# Side-chain swaps in a nanobody directed at a BspA family protein

The target is a BspA family leucine-rich repeat surface protein from an uncultured Brachyspira species, and the sequence used may be one domain of it. The site lies near its N-terminus, where a glutamate-rich helix and the flanking loops mix charged and hydrophobic side chains.

Target sequence: MEKEFKPKTREELEELVENESINLGDIDTSLITNMGKLFRGSNRKDFSGIETWDTSNVINMSEMFRKAENFNHNINSWDTSKVEFMDGMFQDAVNFNQPLDNWDTSHVMNMR

Starting nanobody: EVQLVESGGGLVQAGGSLRLSCVASGIISSKNLLAWYRQPPGNERDWVATIGSKYIHYADSVKGRFTVSRDNAKNTLYLQMNSLEPEDTATYYCWDFSRRIWGQGTLVTVSS

Backbone model:
């Protein structure tokens, strides 16, 4: 099923996620390789649909949810096999408590 | 209260062109994400195109034929429709994602 939004660049994705009227599940992320800091310090409260994101081409998730205090959504289904950077991904995401045991982190260079 | 008013619809022969306008009664800033939708007779409302400050995306059915644009100084959203086909017959609506408001629509009829 075609999703309503298909950002071609990191900058387009940033614009879409900053608009809290948009459900994250309506975004096709298949063209995106860089999600570093995407929700850093975000006050967003509703992360519904983010579990459906196609992360198979993502390289960078560094600080993606750093200080995203309302983030506690299950993302165990994400394909992390190409991710190289995850440092600080959940730093100060004080409410995050979800399993990540399905994640392939074999290519991650920095997990701090 | 902000209202959206579409105009520019009418009857056109296949292969022809029309330019639709959607004028907002309030300020449309560069951060507003705006869209065109259409409702063919007897059918559901379908997404056509979305435009933000950096984000632009078209439904596959109109890509290459339709161009969405905006003039923020005039609080106006445009849809240039070229190479029109009978399947493009619909009432066209503009939508503001941030305010979650619809226009009242403008009818486009494409005859063979």

Residues are numbered sequentially along each chain, without an antibody numbering scheme. All structures and effects described here are computed from a model of the interface, and none is measured.

At the start, the binder's CDR2 meets target Glu15 and the loop spanning Phe5 to Lys8. Binder Leu33 in CDR1 rests on target Leu16 and Ile22, while CDR3 reaches target Glu4, Phe5, Asn19 and Ser21. Each step makes swaps in the current lead, the best binder up to that point, and is compared with it.

## Leu33Ser/Ser98Asn

Leu33Ser/Ser98Asn is strongly disfavored by the calculation. In the lead, Leu33 covers target Leu16 and Ile22, and Ser98 in CDR3 hydrogen-bonds to target Asn19. The variant has no reliable placement. Serine probably offers too little to the hydrophobic patch, although the swaps are not tested separately.

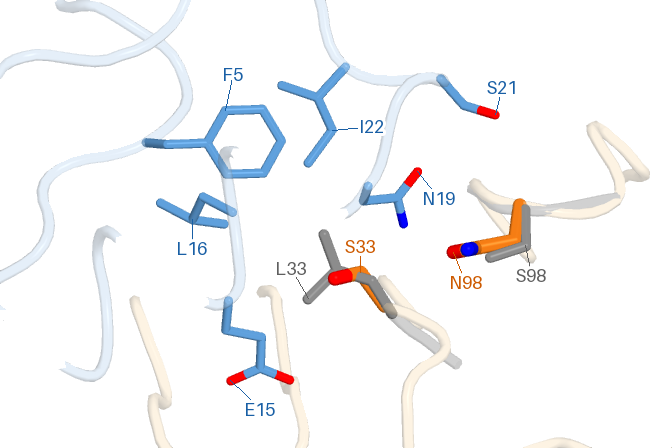
Leu33Ser/Ser98Asn near target Leu16, Asn19 and Ile22, with old side chains in gray, new ones in orange and target residues in blue. Here and below, any dashes link polar atoms that lie close in one sampled model; the discussion ignores those that don't recur across predictions.

## Leu33Ile/Tyr55Pro

With Leu33Ile/Tyr55Pro, computed binding goes down sharply. Binder Tyr55 in CDR2 lies against target Phe5, Pro7, Glu12 and Leu16, and hydrogen-bonds to the Lys6 backbone and, through its own backbone, to Glu15. Proline lacks both the aromatic ring and a backbone NH, which may explain why no dependable complex emerges.

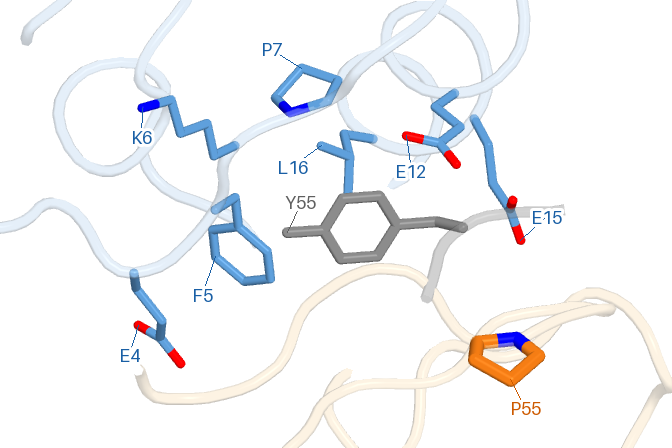
Tyr55Pro with target Phe5, Lys6, Pro7 and Glu15.

## Leu33Ile/Tyr55Phe/Arg100Lys

Leu33Ile/Tyr55Phe/Arg100Lys is much less likely to bind, by the model, and its position is uncertain. Phenylalanine lacks the hydroxyl that reaches the target's Lys6 backbone. Lysine replaces the CDR3 arginine that bonds to the target's Ser21 backbone, and isoleucine reshapes the contact with target Leu16. Even conservative swaps can be costly together.

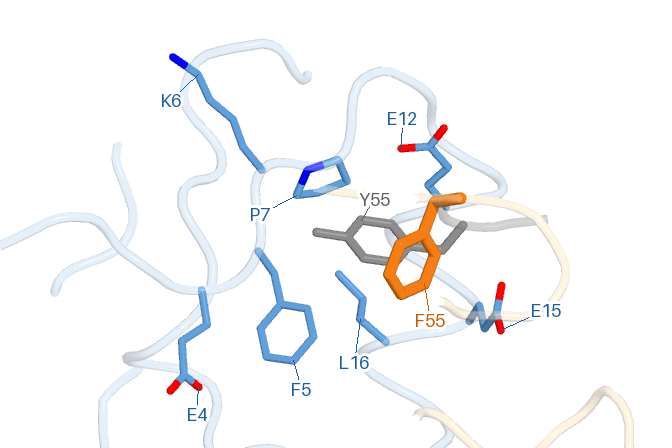
Tyr55Phe beside target Phe5, Lys6 and Pro7.

## Leu33Phe/Tyr55His/Ser98Phe

For Leu33Phe/Tyr55His/Ser98Phe, computed binding goes down and the nanobody moves to another site. Binder Phe33 now touches target Thr105 and Met111. Binder Phe98 sits among target Met86, Phe90, Leu100 and Trp103, making backbone hydrogen bonds with Met89 to Gln91, while His55 finds no consistent partner. The added phenylalanines may suit this hydrophobic region, but the arrangement does not match the original.

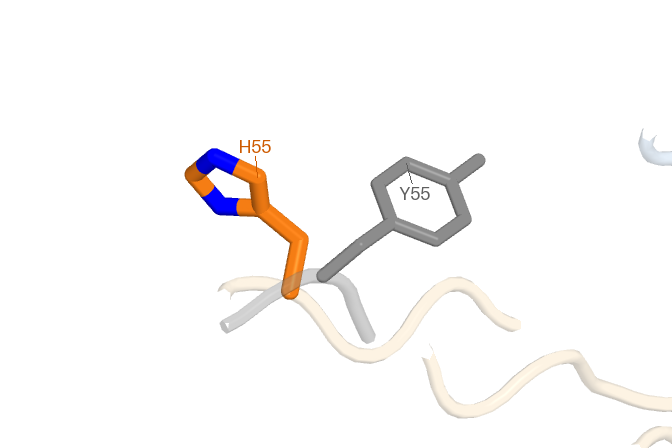
Tyr55His, with no target residue close enough to be drawn.

## Tyr55Gln/Phe97Asn/Arg100Tyr

The calculation heavily disfavors Tyr55Gln/Phe97Asn/Arg100Tyr and cannot settle on a complex. Binder Phe97 in CDR3 normally lies on target Glu4 and Phe5, so both rings contacting Phe5 become polar amides, plausibly leaving it poorly covered. The arginine that bonds to target Ser21 is also gone.

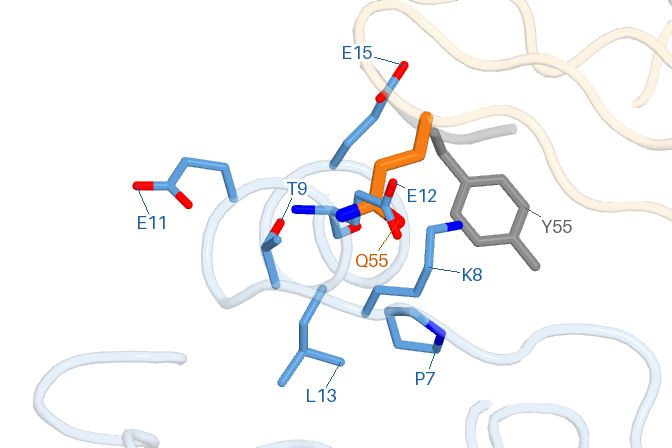
Tyr55Gln near target Pro7, Glu12 and Glu15.

## Ser53Lys/Lys54Leu

Ser53Lys/Lys54Leu is favored by the calculation and becomes the current lead. Both CDR2 positions keep their backbone hydrogen bonds to target Glu15. The serine's side-chain bond to Glu15 disappears, Leu54 gains contact with target Glu11, and target Ile22 passes from binder Leu33 to Phe97. The added packing may help, while Lys53 keeps a positive charge near the acidic helix.

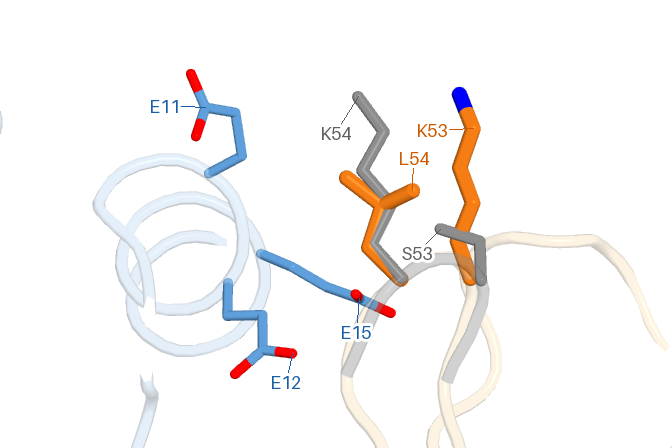
Ser53Lys/Lys54Leu with target Glu11, Glu12 and Glu15.

## Leu33Trp/Leu54Tyr

Leu33Trp/Leu54Tyr sends computed binding far down, with no trustworthy placement. In the current lead, Leu33 sits against target Phe5 and Leu16, and Leu54 against target Glu11. Both replacements are bulky aromatics, and tryptophan in particular may crowd the hydrophobic patch.

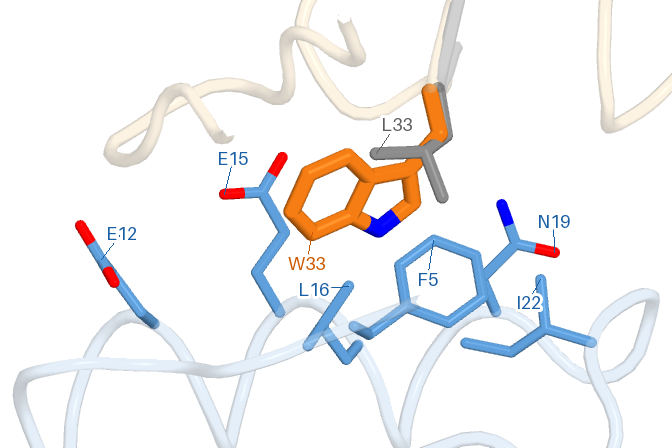
Leu33Trp among target Phe5, Leu16 and Ile22.

## Ser30Phe/Leu54Met/Tyr55Pro

Ser30Phe/Leu54Met/Tyr55Pro is far less likely to bind, by the model, and the complex is poorly defined. Binder Ser30 in CDR1 only grazes target Glu15, and methionine resembles the leucine beside target Glu11. The likeliest cause is again proline, which removes the tyrosine ring and the backbone NH available to Glu15.

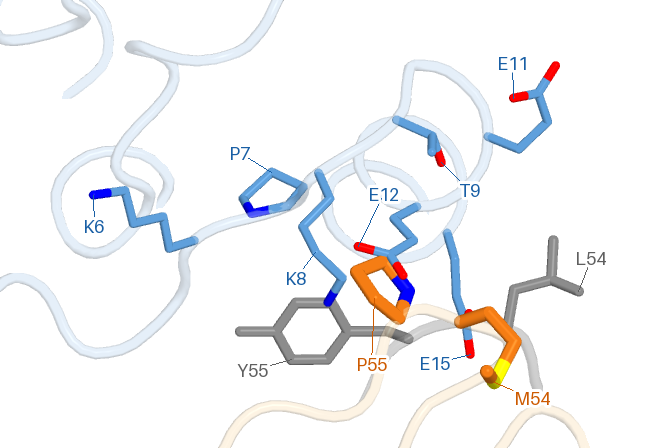
Leu54Met/Tyr55Pro near target Pro7, Glu11 and Glu15.

## Leu33Pro/Ile56Val/Ser98Tyr

Leu33Pro/Ile56Val/Ser98Tyr is strongly disfavored by the calculation, which finds no convincing fit. Binder Ile56 in CDR2 bonds to target Lys8 through its backbone, as valine could. More plausibly, proline distorts the binder near target Phe5 and Leu16, or tyrosine is too large to replace the serine bonded to target Asn19.

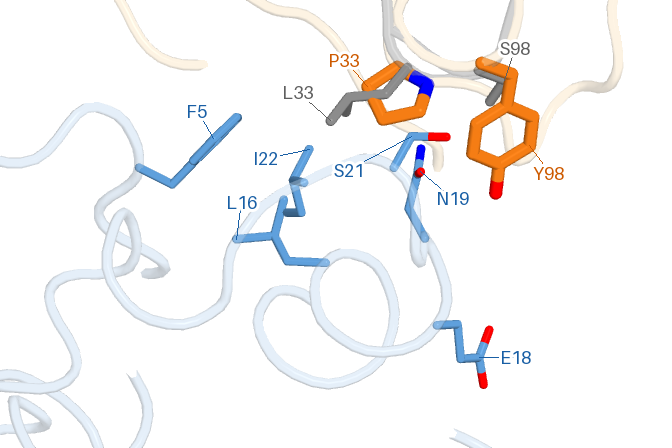
Leu33Pro/Ser98Tyr with target Phe5, Leu16, Asn19 and Ser21.

## Ser30Thr/Lys31Ile/Tyr55Ser

Under Ser30Thr/Lys31Ile/Tyr55Ser, computed binding goes down steeply and the placement becomes unreliable. The CDR1 residues Ser30 and Lys31 only brush target Glu15 and Asn19, respectively. Suspicion therefore falls on Ser55, which is too short to span the target surface from Phe5 to Leu16.

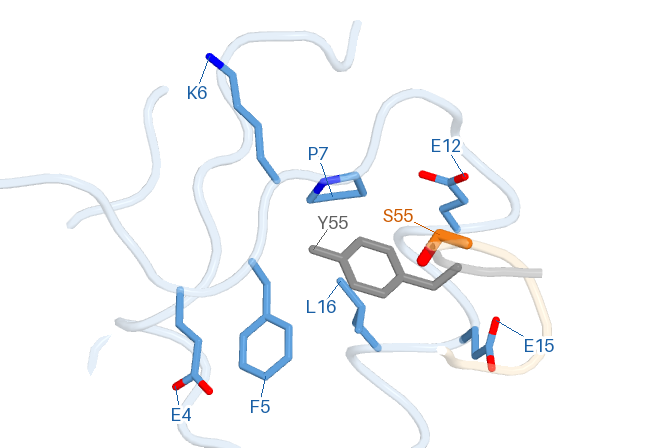
Tyr55Ser facing target Phe5, Pro7, Glu12 and Leu16.

## Leu33Ile/Thr50Arg/Phe97Val

Leu33Ile/Thr50Arg/Phe97Val is more likely to bind, by the model, and is carried forward. Thr50 in CDR2 hardly reaches target Phe5, whereas Arg50 lies along target Glu4 and Phe5, forms a salt bridge with Glu4 and hydrogen-bonds to its backbone. Binder Ile33 and Val97 touch the hydrophobic patch only lightly, and Phe97's backbone bond to target Ser21 is lost.

Elsewhere, framework Tyr37 gives up its bond to target Glu4, while the binder's Lys31 backbone gains one to target Asn19 and Ser98 gains one to target Ser21. Arginine suits the acidic Glu4, and the smaller valine may make room for it, but the gain belongs to the combination.

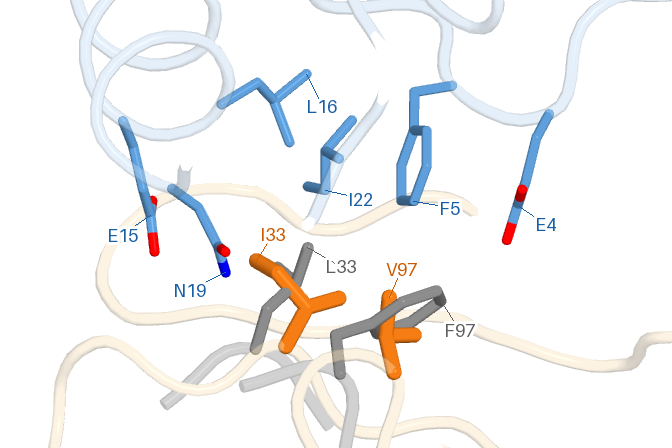
Leu33Ile/Phe97Val with target Glu4, Phe5, Leu16 and Ile22.

## Tyr55Trp/Val97Ala

The calculation disfavors Tyr55Trp/Val97Ala by a wide margin and leaves the docking unresolved. Tryptophan is larger than tyrosine and lacks its hydroxyl, so it may fit poorly between target Phe5, Lys6 and Pro7. Alanine would further thin Val97's light contact with target Glu4, Phe5 and Ile22.

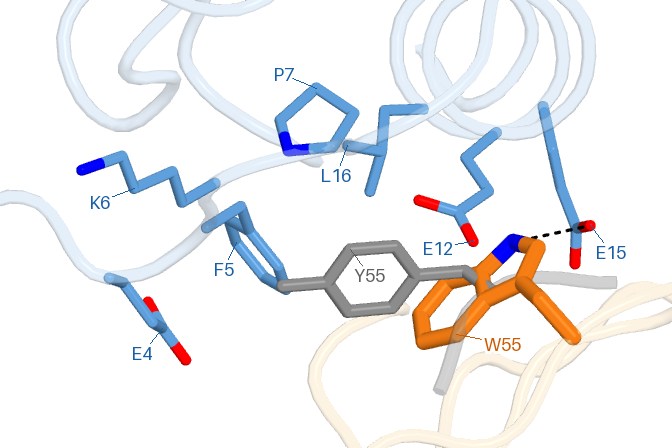
Tyr55Trp beside target Phe5, Lys6, Pro7 and Leu16.

## Arg50Thr/His57Asn/Val97Gln

With Arg50Thr/His57Asn/Val97Gln, computed binding goes down substantially, although the binder stays at the site. Thr50 loses the salt bridge and hydrogen bond to target Glu4. Asn57 in CDR2, like the histidine, only skims target Lys6. Gln97 gains hydrogen bonds to target Ser21 and contact with Ile22, and binder Ile33 settles against target Asn19, but the Lys31 bond to Asn19 and the Ser98 bond to Ser21 vanish. The new contacts apparently cannot offset these losses, of which the arginine's is probably the largest.

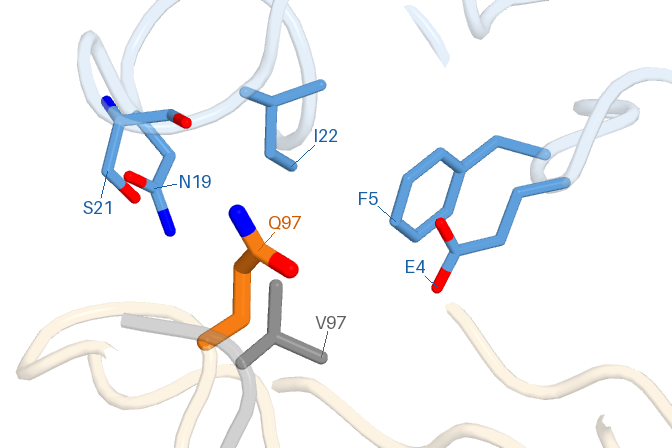
Val97Gln near target Asn19, Ser21 and Ile22.

## Leu54Lys/Ser98Asn

Leu54Lys/Ser98Asn makes computed binding go up, and this variant becomes the current lead. The restored Lys54 keeps the backbone bond to target Glu15. Asn98 retains the hydrogen bond to target Asn19 and rests against Ser21 instead of bonding to it. These small changes do not clearly explain the gain, though extra positive charge may suit the acidic helix. Asn98 is acceptable here, which points to Ser33 as the likelier problem in the first step.

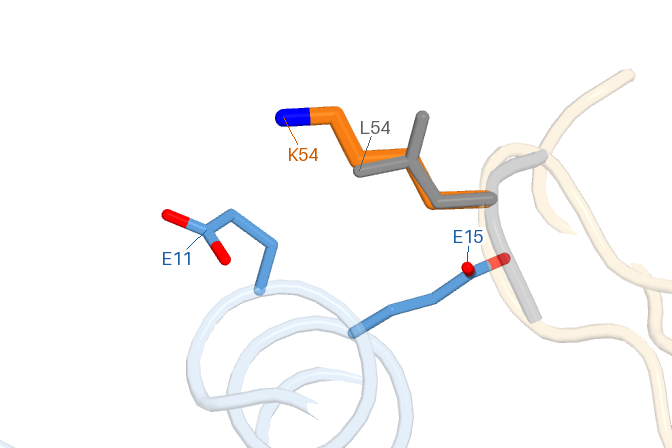
Leu54Lys with target Glu11 and Glu15.

## Tyr55Ser/Val97Phe

Tyr55Ser/Val97Phe is much less likely to bind, by the model, and yields no well-defined complex. Serine cannot reproduce the tyrosine's packing on target Phe5, Pro7, Glu12 and Leu16. Restoring the binder's Phe97 ring, where valine lightly touches target Glu4 and Phe5, does not rescue it.

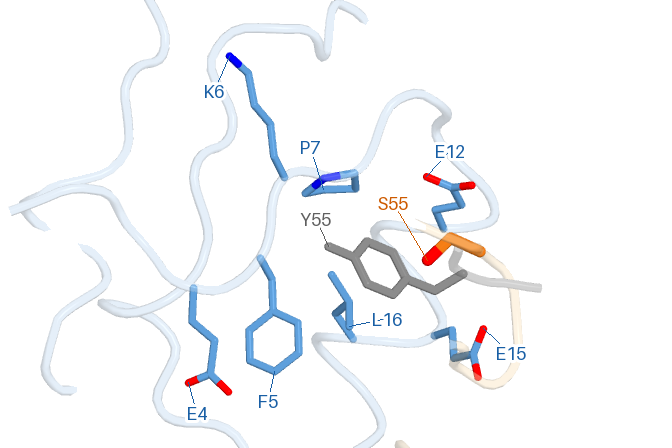
Tyr55Ser with target Phe5, Pro7, Glu12 and Leu16.

## Gly52Asp/Tyr55Asp/Asn98Tyr

For Gly52Asp/Tyr55Asp/Asn98Tyr, computed binding goes far down and no placement is dependable. Binder Gly52 in CDR2 lies just within reach of target Glu15, so both aspartates bring negative charge toward the acidic helix, where repulsion is likely. The Tyr55 ring is also lost, as is the amide that bonds to target Asn19.

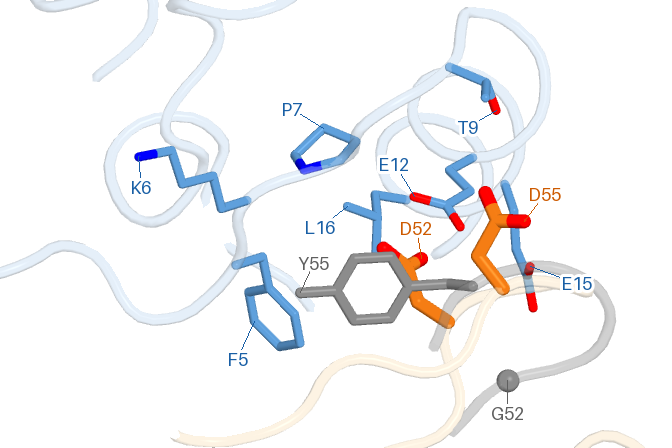
Gly52Asp/Tyr55Asp near target Glu12, Glu15 and Leu16.

## Lys53Ser/Val97Phe

Lys53Ser/Val97Phe is heavily disfavored by the calculation, with no reliable docking, even though both residues come from the starting design. Serine could keep the backbone bond to target Glu15 but removes a positive charge. Phe97 may now compete with binder Arg50 for space at target Glu4 and Phe5, suggesting that its value depends on its neighbors.

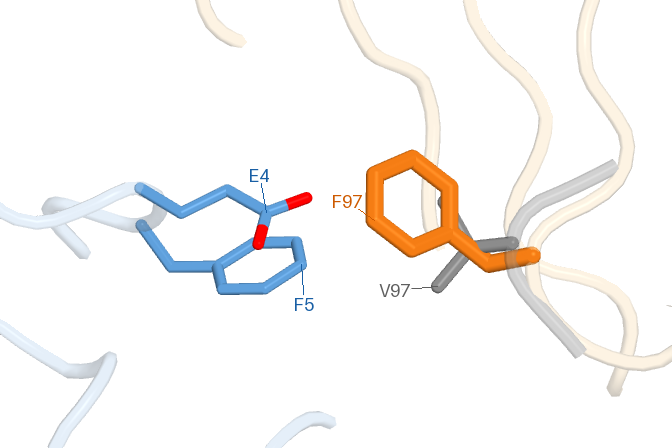
Val97Phe beside target Glu4 and Phe5.

## Arg50Thr/Tyr55Phe

Arg50Thr/Tyr55Phe leaves the nanobody far less likely to bind, by the model, and its placement uncertain. Threonine cannot form the salt bridge with target Glu4, and phenylalanine has no hydroxyl for the target's Lys6 backbone. Removing both polar anchors on this loop plausibly explains the drop.

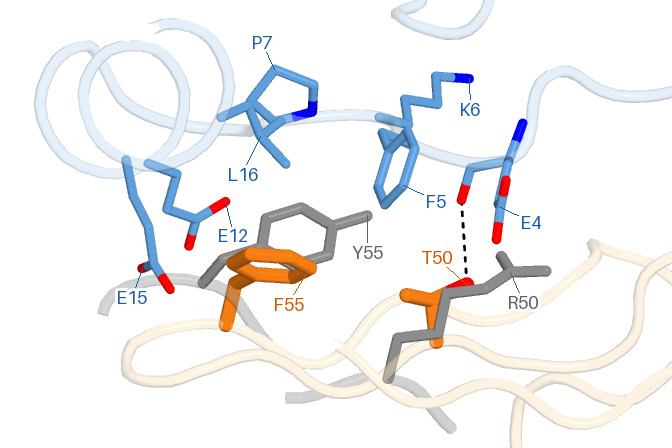
Arg50Thr/Tyr55Phe with target Glu4, Phe5 and Lys6.

## The resulting design and the target's preferences

The best design overall comes from the Leu54Lys/Ser98Asn step and differs from the start by Leu33Ile/Thr50Arg/Ser53Lys/Phe97Val/Ser98Asn. Its predicted binding is far better than that of the starting nanobody, and its interface is modelled with confidence.

Final nanobody: EVQLVESGGGLVQAGGSLRLSCVASGIISSKNILAWYRQPPGNERDWVARIGKKYIHYADSVKGRFTVSRDNAKNTLYLQMNSLEPEDTATYYCWDVNRRIWGQGTLVTVSS

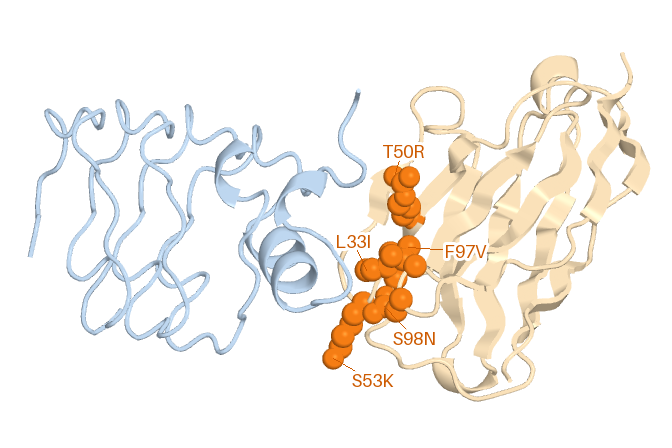
The whole final complex, with the target in pale blue, the binder in pale orange and side chains that differ from the start as orange spheres.

The predictions favor an interface centered on binder Tyr55, with its ring on target Phe5, Pro7, Glu12 and Leu16 and its hydroxyl at the Lys6 backbone. Every variant replacing it fares worse, although each carries other swaps too. They also favor Arg50 against target Glu4, and lysines at binder positions 53 and 54, whose backbones engage target Glu15. Binder Ile56 and His57 support this core at target Lys8 and Lys6, while the Lys31 backbone and a small polar side chain at position 98 hold target Asn19.

Alongside Arg50, the calculation prefers modest aliphatic side chains, Ile33 and Val97, at the hydrophobic patch. Judging from the combinations tried, it is best to avoid acidic residues facing the helix, proline at binder positions 33 or 55, aromatics at 33 or 98, and phenylalanine at 97 once Arg50 is present.